A nanobody against a Desulfurella dehydrogenase

The surface this nanobody covers, on a dehydrogenase from Desulfurella, is mostly helical, with short stretches of loop. It mixes hydrophobic side chains with charged and small polar ones.

The target sequence is: MQTFDITKIINQNAQELENTMKTVFEALLSMTDEEKFNNLKNLIMEVAKNATDDQYVKLCKVNLKLASNLDKETLKAFLKLRMSVSSALPQELAQKDSMLLKQALDESDKSIKQKIEAAM

The starting nanobody is: QVQLQESGGGLEQAGDSLRLSCAASGLTRNYYATGWFRQAPGKEREFVAYIKIAFGDTYYTNSVKGRFTISRDNAKNTVYLQMNSLKPEDTAVYYCARTLRRGDYTDEELYDYWGQGTQVTVSS

Folding the sequences together gives this model.
Amino acid sequence: MQTFDITKIINQNAQELENTMKTVFEALLSMTDEEKFNNLKNLIMEVAKNATDDQYVKLCKVNLKLASNLDKETLKAFLKLRMSVSSALPQELAQKDSMLLKQALDESDKSIKQKIEAAM
Amino acid sequence: QVQLQESGGGLEQAGDSLRLSCAASGLTRNYYATGWFRQAPGKEREFVAYIKIAFGDTYYTNSVKGRFTISRDNAKNTVYLQMNSLKPEDTAVYYCARTLRRGDYTDEELYDYWGQGTQVTVSS
Repeated sequence: MQTFDITKIINQNAQELENTMKTVFEALLSMTDEEKFNNLKNLIMEVAKNATDDQYVKLCKVNLKLASNLDKETLKAFLKLRMSVSSALPQELAQKDSMLLKQALDESDKSIKQKIEAAM
Repeated sequence: QVQLQESGGGLEQAGDSLRLSCAASGLTRNYYATGWFRQAPGKEREFVAYIKIAFGDTYYTNSVKGRFTISRDNAKNTVYLQMNSLKPEDTAVYYCARTLRRGDYTDEELYDYWGQGTQVTVSS
């Protein structure tokens, strides 16, 4: 399985990170449902292993911004996928993921937050 | 397997507008881009426009920029080509195609699935 260089990703500046994560989204969304789930779960576990909480929140904010640019149906499906992956994480990681994802959403621009919440 | 069907072709006069549709059926959401290509009588098939499916990024060949607009409706699994200010040189069979791969989306060799085409004829 092709993996992303998590150390590079979590240390990128905002523009580099957005460009990298756009490519990740394009690849993920081209996959089958099973591949989407497994790849997203592996990515989240690698980020959790290697990132500080601040880096985790930063990455989540970039991902929420990108997701907000998806069409409505794709956004709804992605959010369902993201939550199902979170629920499949080990319990401690699932709790941390939920807390930091909420923080990222609360720290996002109001227009992004509103669009995400409307698609949930 | 994905099946693509173009529609909306016809006879138009120069300066008129026409909208083509590319409807997909079968398995969906496992592709990178939809492209439109066209083949005029006696010529090689040429690239017209593409749209990347995730974020809607578009690209156009120079001869159609500002006249044609590609768009998508993912809920309907349909891609459109709005063709304004039609010229006789736009006369061709128009094909839509999808690629399951990243690459040069202007290159027809990248595309895995093709529709059967719809005729557009533009008279002077």

Numbering runs sequentially along each chain and follows no antibody scheme. All structures and effects on binding here are computed from a modelled interface, not measured.

At the start, the binder's F55 in CDR2 lies against the target's K22, F25, E26, L66, N69 and L70. The binder's K52 and D57 form salt bridges with target E26 and K22 respectively, its Y32 hydrogen-bonds to target S30, and its framework R72 and N74 reach target D71. Each round edits the incumbent, the best binder so far.

Round one makes A54W, F55M and D57E in CDR2. A54 rests on the target's E26, F55 covers its partly hydrophobic patch, and D57 pairs with its K22. What these edits are predicted to do is weaken binding, so the starting design stays. The variant has no reliable placement on the target. Tryptophan may crowd a spot suited to alanine, and methionine lacks a flat ring, but the effects cannot be separated.

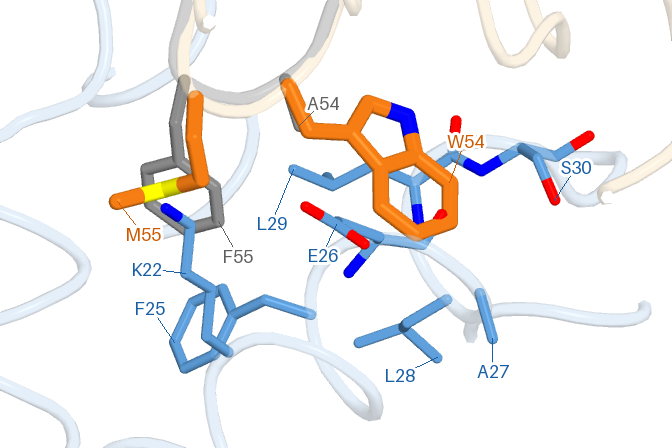
F55M and A54W overlaid on the earlier pose near target K22, F25 and E26, with old side chains gray, new ones orange and target residues blue. Each close-up shows one of several predicted models, with close polar atoms joined by dashes; the discussion ignores those that don't recur across predictions.

Round two makes Y105R in CDR3, where the tyrosine has no lasting contact with the target. This binder should bind more avidly than the incumbent, and replaces it. The arginine makes no lasting contact either, though binder Y32 gains a hydrogen bond to target E26. Any benefit is presumably indirect, through loop shape or overall charge.

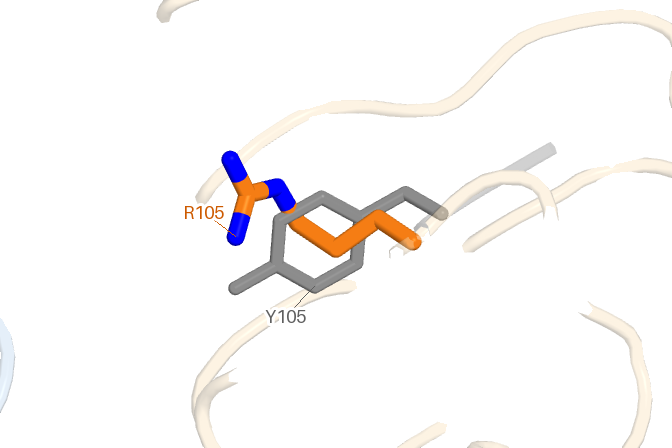
Y105R, with no target residue near enough to draw.

Round three combines N30S and Y31P in CDR1, I53R in CDR2 and E109S in CDR3. N30 lies against the target's S30 and M31, Y31 grazes that same serine, and I53 and E109 have no regular partner. The variant is predicted to be a better binder, and all four edits carry forward. R53 now hydrogen-bonds to target T74, while positions 30 and 31 touch only lightly and S109 stays unengaged. The binder's unedited R29 gains a hydrogen bond to the target's S30 backbone and settles against its M31 and T32. These new contacts plausibly explain the gain, though this round credits no single edit.

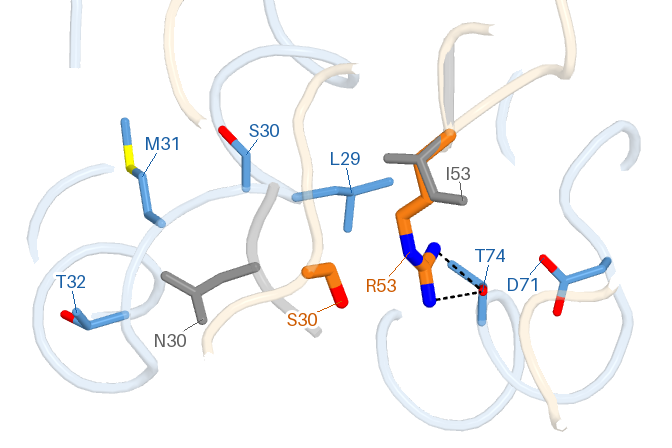
N30S and I53R, with target L29, S30, M31, T32, D71 and T74.

Round four makes E108P in CDR3, at a glutamate that does not engage the target. Predicted binding is about on par with the incumbent, which stays. The proline is equally uninvolved, so this position seems to need neither the charge nor much backbone freedom.

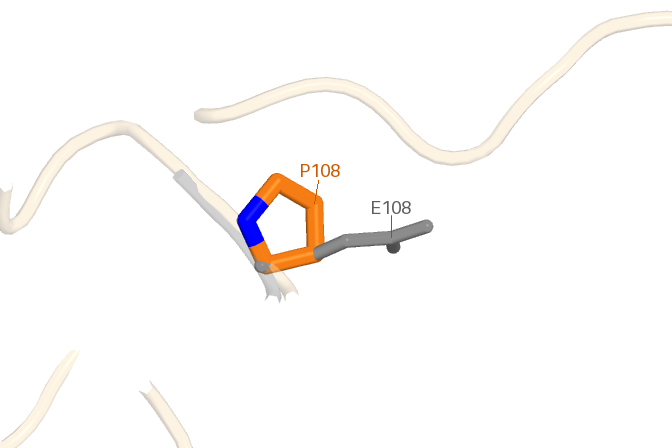
E108P, with no target residue within drawing range.

Round five makes Y32F, K52H and F55W. The binder's Y32 and K52 both hold target E26, by a hydrogen bond and a salt bridge, and F55 sits on the neighboring patch. Compared with the incumbent, the variant shows a large loss of predicted affinity and is dropped. No dependable pose emerges. Phenylalanine lacks the hydroxyl, histidine is shorter than lysine and mostly neutral, and tryptophan may be too bulky, so any of them could contribute.

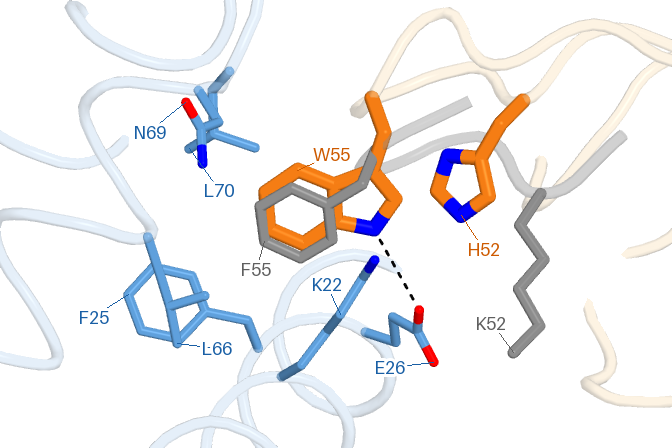
F55W and K52H, with target K22, F25, E26, L66, N69 and L70.

Round six makes R29Y, Y32V, K52Y and R53E. R29 holds the target's S30 to T32 stretch, Y32 and K52 hold its E26, and R53 bonds to its T74. The computed outcome is a large loss of binding, and the incumbent stands. The complex is too uncertain to read contacts from. Replacing four polar anchors, three of them positive, probably leaves too little to grip a site carrying exposed acids.

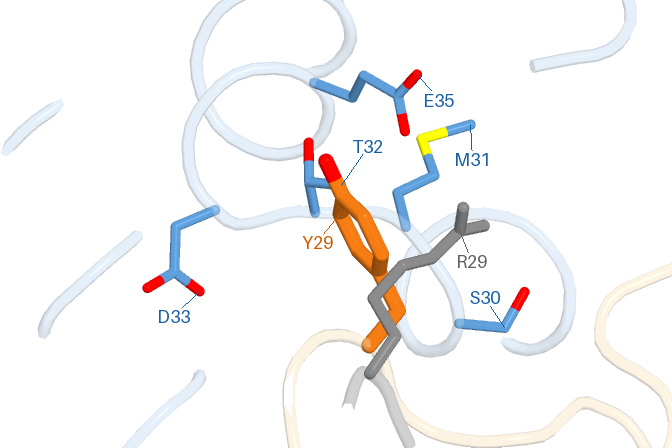
R29Y overlaid on the earlier pose, with target S30, M31, T32, D33 and E35.

Round seven makes P31Y alone, restoring the starting residue where proline only brushes the target's S30. What this does, by prediction, is weaken binding sharply, so proline stays. The tyrosine itself just grazes target L29 and S30. Binder S30 gains a hydrogen bond to the target's M31 backbone and binder Y32 leans on target S30, but R29 loses all its contacts with the target's S30, M31 and T32. I infer that proline shapes CDR1 so that R29 can reach them.

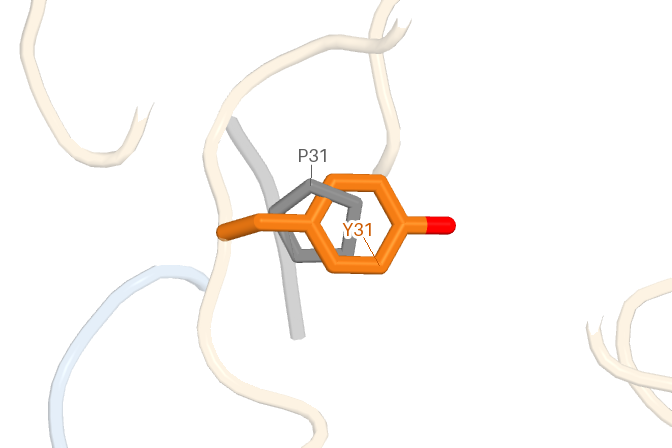
P31Y, with no target residue close enough to show.

Round eight makes K52Y, A54N and L100F. K52 and A54 both meet the target's E26, and L100 in CDR3 skims its S30. This binder should bind far less avidly than the incumbent, and is set aside. It finds no trustworthy pose. Losing the lysine's salt bridge is a reasonable suspect, as is crowding at position 54, but neither is tested alone.

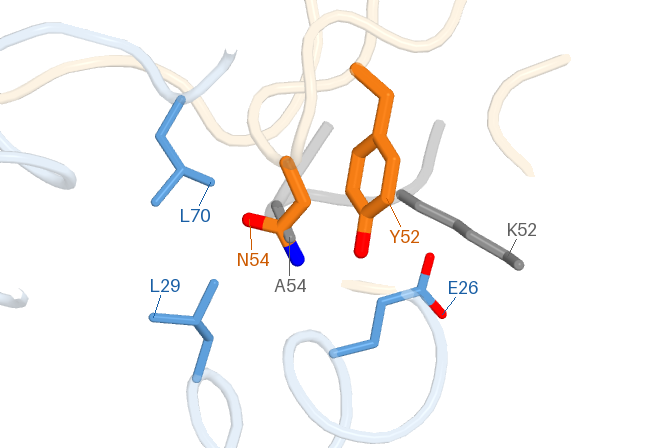
A54N and K52Y, with target E26, L29 and L70.

Round nine makes S30N in CDR1, with R101S and R102P in CDR3. The binder's S30 lightly touches target L29 and S30, R101 has no regular partner, and R102 lies against target T23. The variant is predicted to be a better binder and becomes the incumbent. N30 keeps the same light contacts, S101 stays unengaged, and P102 just reaches target A27. These contacts do not explain the gain. Proline may steady CDR3, where the backbone of L100 now hydrogen-bonds to target S30.

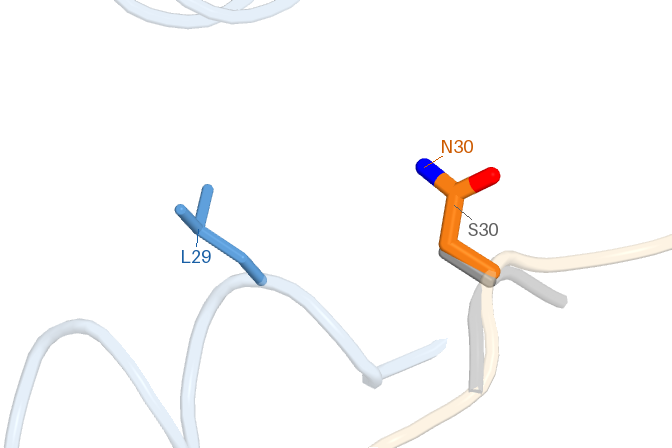
S30N, with target L29.

Round ten makes P31L, R53I and F55L. P31 brushes the target's S30, R53 bonds to its T74, and F55 covers the patch around its F25. Predicted binding is much looser than the incumbent's, and nothing is kept. The pose is unresolved. Leucine at 31 may give up the loop constraint, isoleucine cannot make a side-chain hydrogen bond, and leucine at 55 offers less surface than a ring.

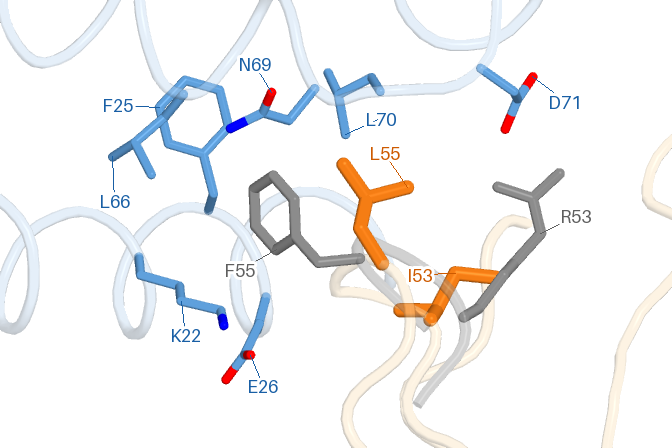
F55L and R53I overlaid on the earlier pose, with target K22, F25, E26, L66, N69, L70 and D71.

Round eleven makes Y32F, R53Q, F55E and D57N. Y32, R53 and D57 bond to the target's E26, T74 and K22 respectively, and F55 supplies the broad nonpolar contact. Against the incumbent, the variant shows a steep drop in modelled affinity and is discarded. Its placement is again uncertain. Glutamate at 55 would put a charge against target leucines and near target E26, which looks costly, though the other edits also disturb polar contacts.

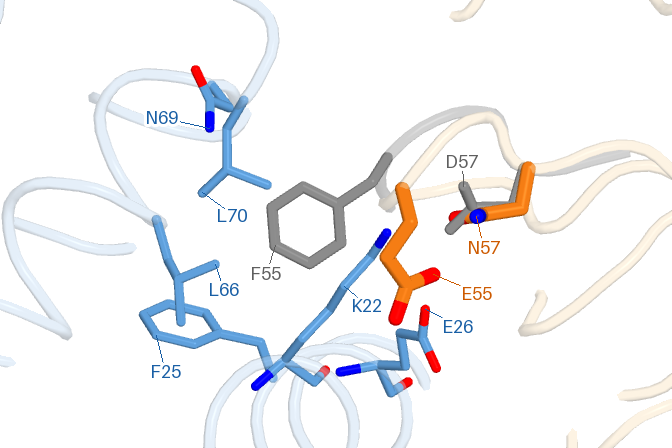
F55E and D57N overlaid on the earlier pose, with target K22, F25, E26, L66, N69 and L70.

Round twelve makes R53Y, F55Y and L100F. R53 bonds to target T74, F55 occupies its usual patch, and L100 reaches target S30 through its backbone. The predicted outcome is no real change in binding, so the incumbent remains. Y53 keeps the bond to T74, and F100 keeps the backbone bond. Y55 retains the phenylalanine's contacts and adds a hydrogen bond to the target's L66 backbone. Each replacement appears to preserve the essential chemistry, although small effects could cancel.

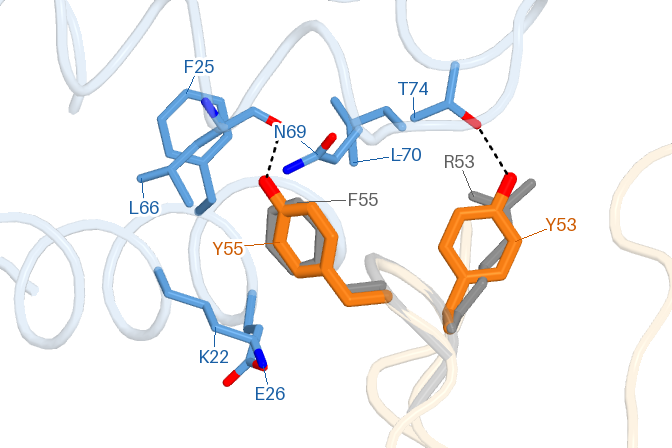
F55Y and R53Y, with target K22, F25, E26, L66, N69, L70 and T74.

Round thirteen makes R29Q, Y32P and D57I. R29 lies along the target's S30 to T32, Y32 bonds to its E26, and D57 pairs with its K22 while sitting near the similarly charged E26. The predicted effect is to weaken binding greatly, and the edits are dropped. No convincing pose survives. Any relief of repulsion at 57 is presumably outweighed by a lost salt bridge and two altered CDR1 anchors.

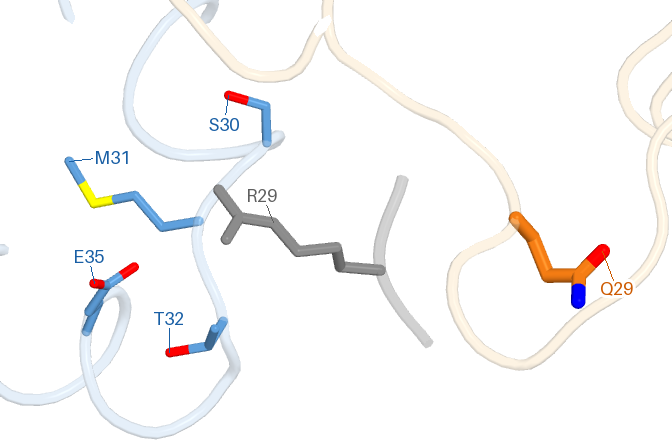
R29Q overlaid on the earlier pose, with target S30, M31, T32 and E35.

Round fourteen makes N30S, P31Y, P102R and R105Y. N30 and P31 touch lightly around the target's S30, P102 grazes its A27, and R105 has no regular partner. This binder should bind much less avidly than the incumbent, which is retained. Binder S30 now hydrogen-bonds to the backbone of target S30 and M31, and Y32 leans on target S30. R102 skims target Q2 and T23, while neither new tyrosine engages. R29 loses its hold just as in round seven, which points to P31Y as a likely contributor.

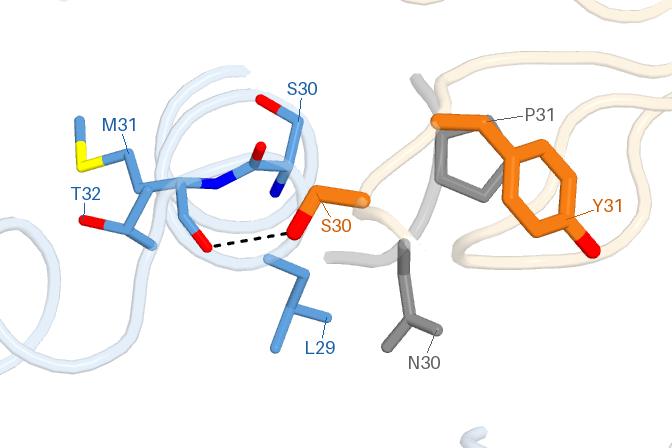
N30S and P31Y, with target L29, S30, M31 and T32.

Round fifteen makes L100N, at the leucine whose backbone bonds to target S30. The variant is predicted to be about as good a binder as the incumbent, and is not adopted. The backbone bond persists, and binder R29 adds a salt bridge to target E35 without evident benefit. Since leucine, phenylalanine and asparagine can all keep that bond, the side chain probably matters little.

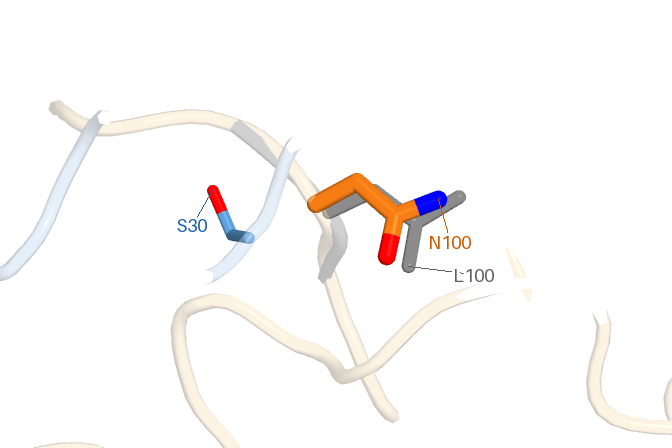
L100N, with target S30.

Round sixteen makes R53E alone, at the arginine bonded to target T74. Predicted binding is far looser, so arginine stays. The glutamate finds no lasting partner. With tyrosine tolerated in round twelve, positive charge seems dispensable, and the likelier trouble is the lost hydrogen bond together with a negative charge near target D71.

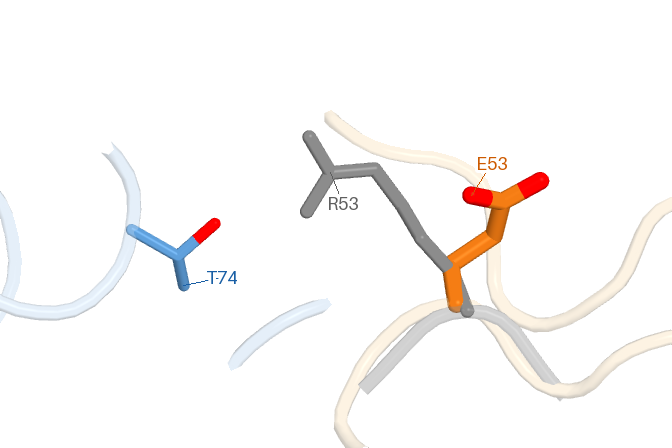
R53E, with target T74.

The best design is the one from round nine, with a confidently modelled interface and far better predicted binding than the start. It carries Y31P, I53R, R101S, R102P, Y105R and E109S, with position 30 back to asparagine.

Its sequence is: QVQLQESGGGLEQAGDSLRLSCAASGLTRNPYATGWFRQAPGKEREFVAYIKRAFGDTYYTNSVKGRFTISRDNAKNTVYLQMNSLKPEDTAVYYCARTLSPGDRTDESLYDYWGQGTQVTVSS

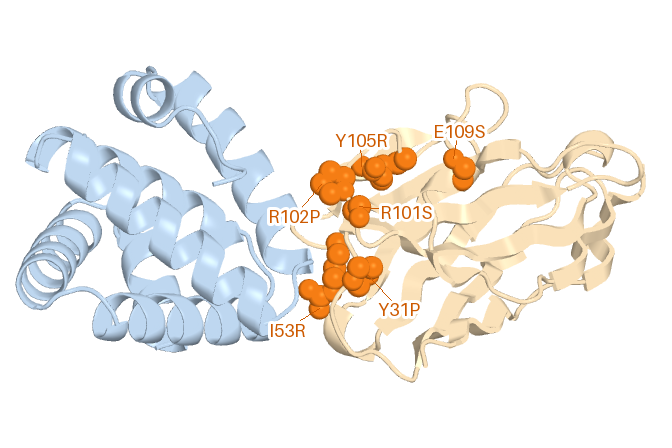
The whole final complex, target pale blue and binder pale orange, with side chains that differ from the start as orange spheres.

For this target, the predictions favor a binder with phenylalanine or tyrosine at 55, covering the patch around target F25, L66 and L70. Around it they favor Y32, K52 and a small A54 against target E26, and D57 paired with target K22, although these were only ever changed in groups. Position 53 suits a long hydrogen-bond donor, arginine or tyrosine, reaching target T74. In CDR1, proline at 31 is favored, apparently because it lets R29 lie along the target's S30 to T32.

The binder's N74 bonds to target D71 and position 100 contributes through its backbone, with latitude in the side chain. Arginine at 105 is favored despite making no steady contact. The predictions argue against an acid at 53, a tyrosine at 31, and replacing several of the residues around target E26 at once.